# Nanobody replacements against an HPt domain-containing protein

The surface this nanobody covers is mostly helical, with an adjoining loop, and it mixes leucines and aromatic side chains with serines and charged residues. It belongs to an HPt domain-containing protein from Gammaproteobacteria. All structures and outcomes here come from computation, and none has been measured in the laboratory.

Target: MNTLPARSRSSALFDANRLPQELESDEQALLQSLHEHYQSHISAIILALQKAINIDQNLAGAASLAHSVRASSISIGARRVAELMAELETHSERGDSQTCQQLLAQLEEAWPATCQAMREALM

Starting nanobody: QVQLVESGGGLVQPGGSLRLSCVDSRSDFDALFKNWYRQAPGKERELVAALLLLGPTKYADSVKGRFTISRDNAKNTVYLQMRDLKPEDTAVYYCNLIIVGDRVTRPWGQGTQVTVSS

Predicted structure:
């Protein structure tokens, strides 16, 4: 398998239909800033999740981190991230460290592709 | 349909302060942006301040350092605190939300008049 189809990957990772329409130029600049901020924020959350799950064994902290970005990920259209954060929250609350490690690895794999899909949707 | 209601405008002397309020009765979904705009007679509406999802704020150059946007989630209210007001700040001020999803129409409220005059 060389590549995923761009349409299929975009649909599963990022929902471009959630982008607002008919924005003025100042509002378009805000949208660009929002996506840059979201990407920086999620990247920081992923690093904090790595520390909480793999180093500190702090699953309560992991649940809190995952919870903190679920709604914003849905709102911005990052579908796979939102799904993985919901599962991370659930399994962290249950104390299921092995499943949390697996979910974190899936999130780390999905994140660069999500960022690419977001860049493409904004072009 | 949920309508945004602006309030807090009035007549003020130059150098004065006002705090505008915008009641947002939508409680279900985060907006991508919660924005304040203004429109002076004969001019186009301009973006004045924005509160972005996850917290960052942005301001028009003409108001930086003088205006502050904030939110009280318990009251579903967005504020625009205006300080050091100048005659060129005279306008009708509007709030609006930019929302994701099914191309939700963004209805404008009636706005609130701010007049800065001696």

Residues are numbered sequentially along each chain, without an antibody numbering scheme. Every replacement is made in the binder and compared with the baseline, the best design so far.

## Round 1: L32R

What happens when L32 in CDR1 becomes arginine?

Result: Predicted binding is much weaker, and the baseline stays. The leucine rests against target P20, L34 and S75, whereas the arginine variant cannot be placed reliably on the target. A long, charged side chain probably suits this largely nonpolar patch poorly.

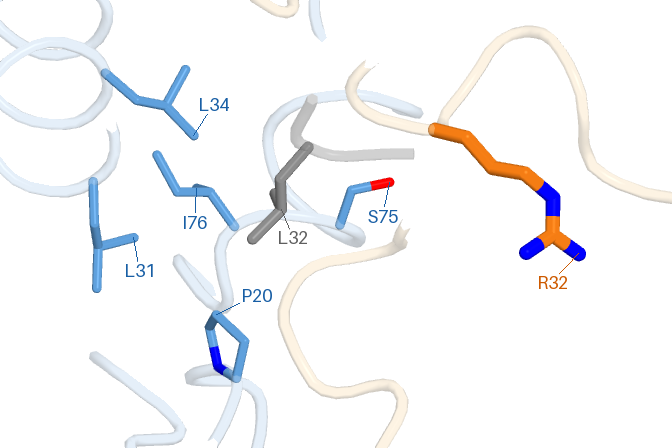
L32R laid onto the earlier pose near target P20, L34 and S75, with the old side chain gray, the new one orange and target residues blue. Here and below, any dashes link polar atoms that lie close in one sampled model; only those that persist from model to model count as bonds in the text.

## Round 2: L54Y

How does tyrosine fare in place of L54 in CDR2?

Result: Predicted affinity falls sharply, so leucine is retained. L54 nestles among target H37, Y38, H41 and S72. Tyrosine keeps Y38 and S72 and reaches L34, but loses both histidines. Its rigid ring may be unable to settle where the branched leucine fits.

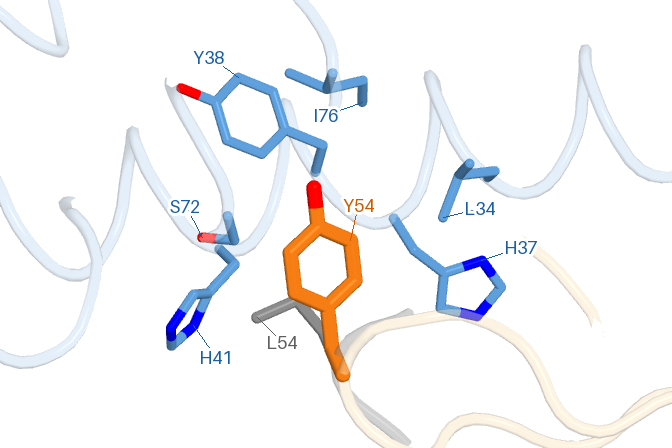
L54Y with target L34, H37, Y38, H41 and S72.

## Round 3: R106M

What follows from replacing R106 in CDR3 with methionine?

Result: The replacement is predicted to destabilize the complex and is dropped. Arginine forms a salt bridge with target E27, while methionine finds no lasting partner. Binder L54 also loses contact with target H37. Methionine is long and flexible too, so the missing charge is the likely cause.

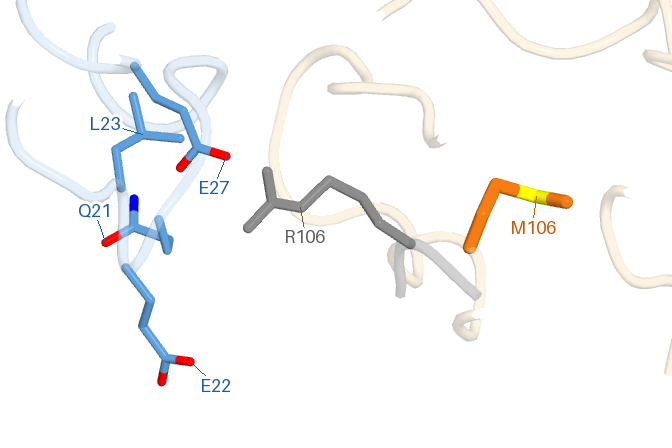
R106M with target Q21, E22, L23 and E27.

## Round 4: L52F

What does phenylalanine do at CDR2 position 52?

Result: The variant ranks far lower, leaving the baseline in place. Leucine lies against target S33 and L34, and phenylalanine keeps both while adding L30. The contacts alone do not explain the loss, though the larger ring may crowd the helix.

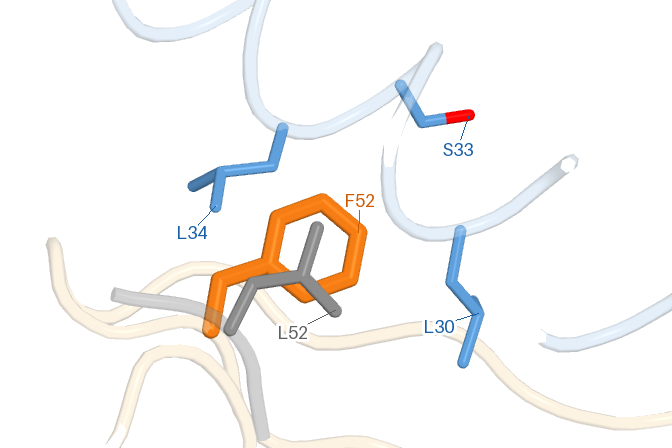
L52F with target L30, S33 and L34.

## Round 5: L32T

How does the design respond to threonine at CDR1 position 32?

Result: L32T is expected to hurt badly and is discarded. As with arginine, no dependable pose emerges to compare with leucine's packing against target P20, L34 and S75. Since a small polar residue and a large charged one both fare poorly, the site seems to need nonpolar bulk.

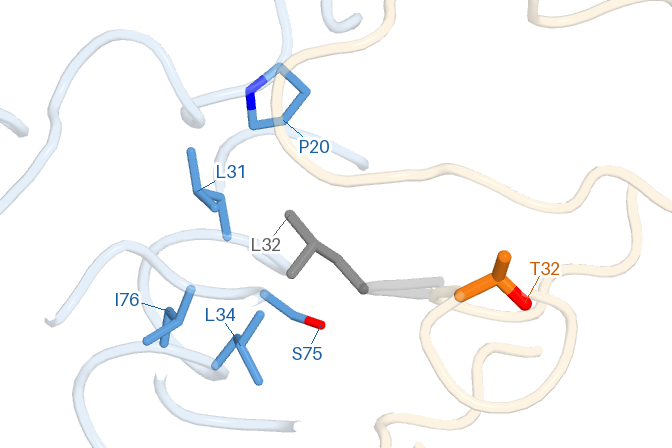
L32T laid onto the earlier pose near target P20, L34 and S75.

## Round 6: R103P

What is the effect of turning R103 in CDR3 into proline?

Result: Predicted binding is about the same, and the baseline is kept. Arginine only grazes target Q21, and proline makes no persistent contact. In this design there appears to be little to lose here.

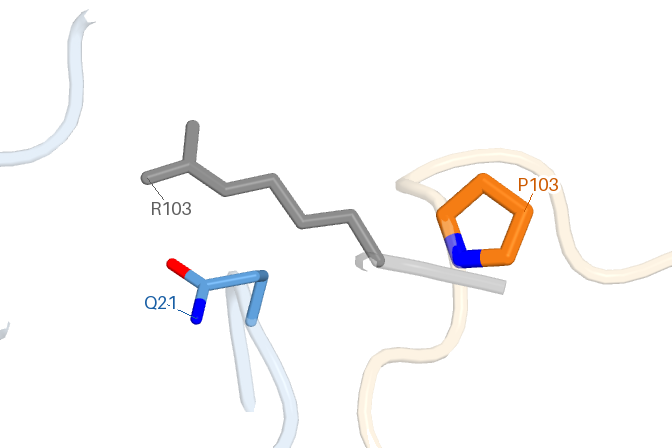
R103P beside target Q21.

## Round 7: L54N

How does asparagine compare with leucine at CDR2 position 54?

Result: Predicted affinity falls, so L54 remains. Asparagine hydrogen-bonds to target S72 but gives up the packing against H37, Y38 and H41. One polar bond apparently cannot repay that loss. Both replacements here forfeit the histidines, suggesting that leucine's fit against them matters.

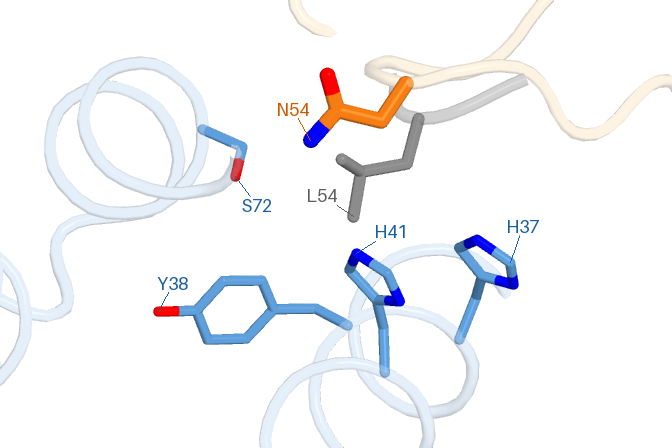
L54N with target H37, Y38, H41 and S72.

## Round 8: R106G

What if R106 in CDR3 becomes glycine?

Result: This design ranks lower and is set aside. With no side chain, the salt bridge to target E27 disappears and nothing takes its place. Glycine and methionine differ greatly in size, yet both lack charge, which strengthens the case for a positive residue here.

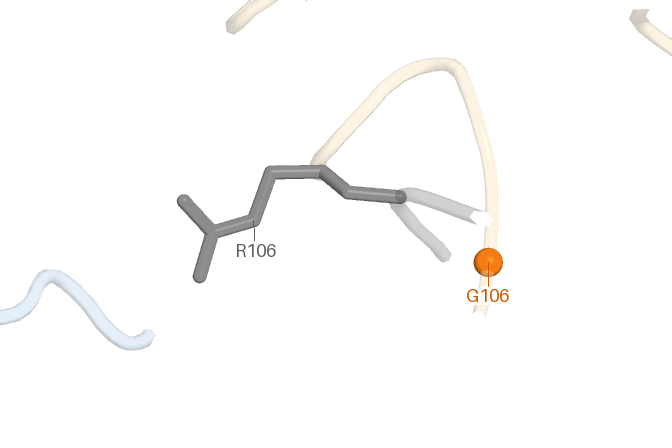
R106G, with the old binder laid onto the new pose and no target residue near enough to draw.

## Round 9: I98L

What comes of exchanging I98 in CDR3 for its isomer, leucine?

Result: Predicted binding is weaker, and isoleucine stays. I98 touches target P20, L23 and E27, while leucine keeps only the first two. The two side chains are equal in size and both nonpolar, so the position of the branch probably determines the fit.

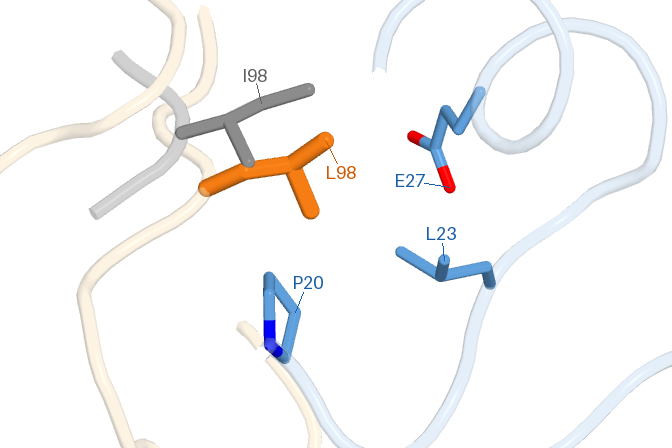
I98L with target P20, L23 and E27.

## Round 10: V100A

How does alanine fare in place of V100 in CDR3?

Result: Predicted affinity rises, and V100A becomes the baseline. Valine touches target R18 and S75. Alanine keeps only S75, but binder D30 now forms a salt bridge with target R18. The smaller side chain may leave that arginine room to reach a charged partner.

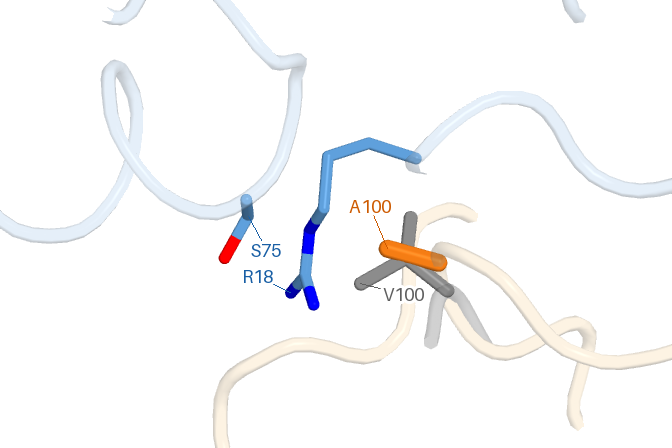
V100A with target R18 and S75.

## Round 11: D102A

What happens when D102 in CDR3 becomes alanine?

Result: The replacement is predicted to stabilize the complex, making V100A/D102A the baseline. Both residues form the same backbone-to-backbone hydrogen bond with target Q21, so the gains appear elsewhere. Binder R103 now leans on target E22, while binder R106 hydrogen-bonds to the E22 backbone and touches target E24. Removing a negative charge plausibly lets CDR3 settle against this acidic loop.

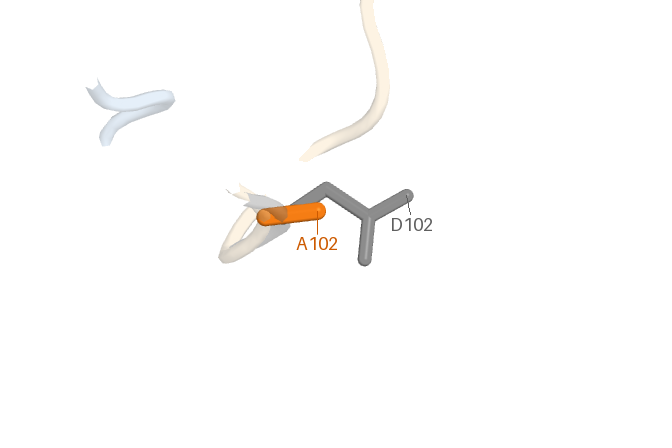
D102A, with no target residue near enough to draw.

## Round 12: I98T

What does threonine do at CDR3 position 98?

Result: The variant ranks far below the baseline and is not kept. Isoleucine sits against target P20, L23 and E27, but threonine yields no trustworthy pose. It branches at the same carbon as isoleucine, yet is shorter and polar. Taken with I98L, this suggests that both shape and nonpolar bulk count.

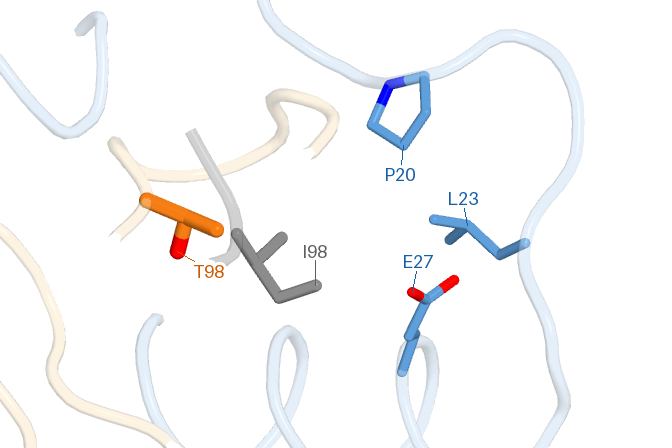
I98T with target P20, L23 and E27.

## Round 13: F29V

What follows from replacing F29 in CDR1 with valine?

Result: Predicted affinity is essentially unchanged, so the baseline holds. The backbone of F29 hydrogen-bonds to target S75, whereas valine has no consistent contact. Neither that bond nor the ring seems essential.

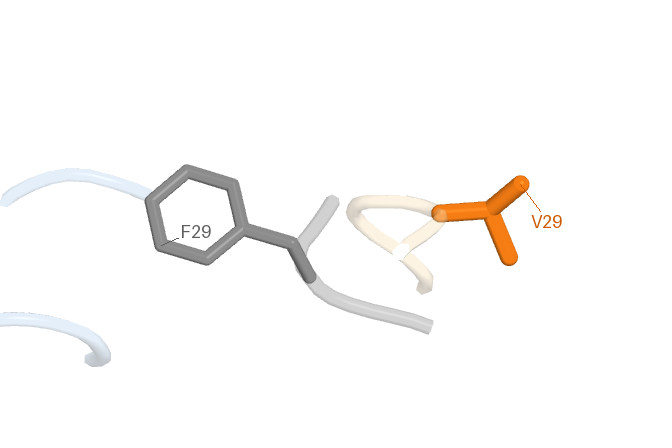
F29V, with the old binder laid onto the new pose and no target residue near enough to draw.

## Round 14: L32I

How does the design respond to isoleucine at CDR1 position 32?

Result: It ranks about level with the baseline, which keeps leucine. Isoleucine preserves the contacts with target P20 and L34 and loses S75, while binder L53 gains target I76. Alongside the arginine and threonine outcomes, this points to a need for a nonpolar side chain of leucine's size, with some freedom in branching.

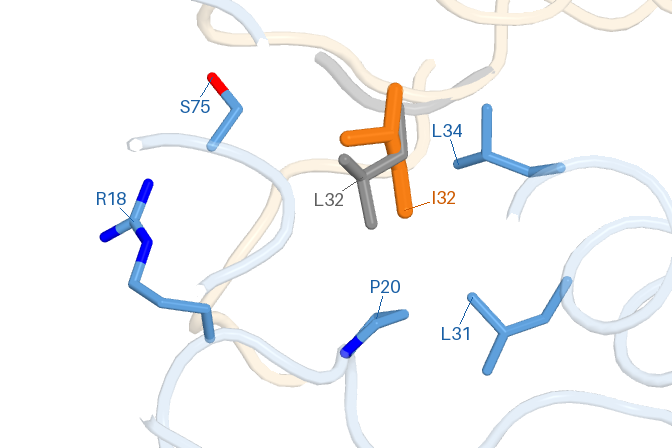
L32I with target P20, L31, L34 and S75.

## Round 15: F33L

What is the effect of leucine in place of F33 in CDR1?

Result: F33L is expected neither to help nor to hurt, and is not carried forward. Phenylalanine spans target L30, L31 and L34, while leucine reaches only L30. The contacts do not explain why this costs so little.

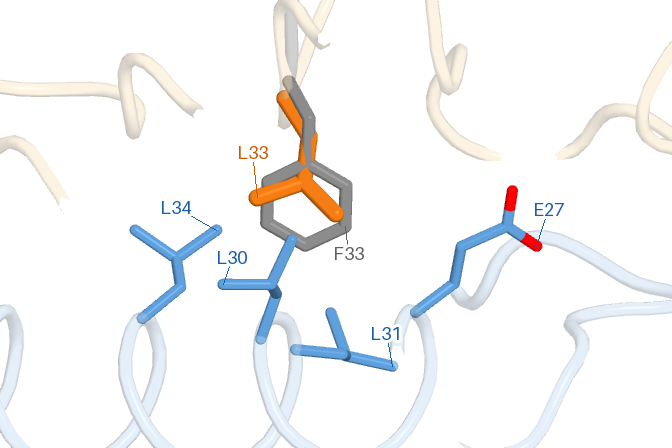
F33L with target L30, L31 and L34.

## The final design

The best design overall is V100A/D102A, whose predicted binding is much stronger than that of the starting nanobody.

Final nanobody: QVQLVESGGGLVQPGGSLRLSCVDSRSDFDALFKNWYRQAPGKERELVAALLLLGPTKYADSVKGRFTISRDNAKNTVYLQMRDLKPEDTAVYYCNLIIAGARVTRPWGQGTQVTVSS

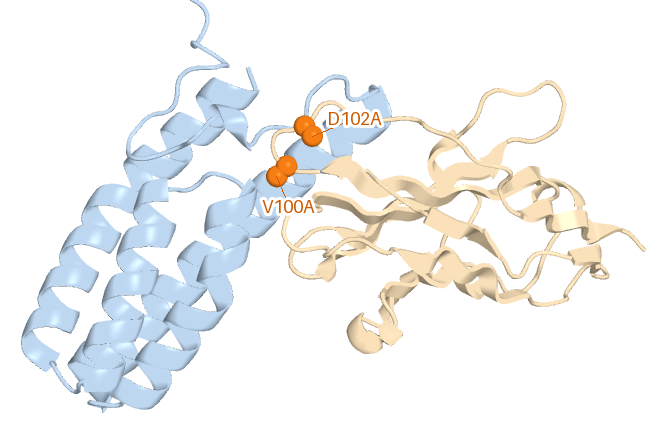
The whole final complex, with the target pale blue, the binder pale orange and the side chains changed by V100A/D102A as orange spheres.

Its interface is modelled with confidence. Binder G101 forms a backbone-to-backbone hydrogen bond with target R18, and A102 and V104 do likewise with target Q21. Binder R103 makes a salt bridge with target E22, and R106 with E24 and E27. The salt bridge from binder D30 seen in round 10 is not among the final contacts.

## What this target wants from a binder

The predictions favor medium-sized aliphatic side chains at the main packing sites: leucine or isoleucine at binder position 32 against target P20 and L34, leucine at 52 against S33 and L34, leucine at 54 among H37, Y38 and H41, and isoleucine at 98 against P20 and L23. They disfavor aromatic rings at 52 and 54, and the polar or charged residues tried at 32, 54 and 98.

Along the target's loop and the acidic residues beside it, the predictions favor arginine at binder position 106 and small, neutral alanines at 100 and 102. Binder positions 29, 33 and 103 each tolerate the one replacement tried, although 103 is tested only before it gains its salt bridge. Above all, the predictions argue against crowding the helical surface, making its nonpolar partners polar, or removing the positive charge that faces target E27.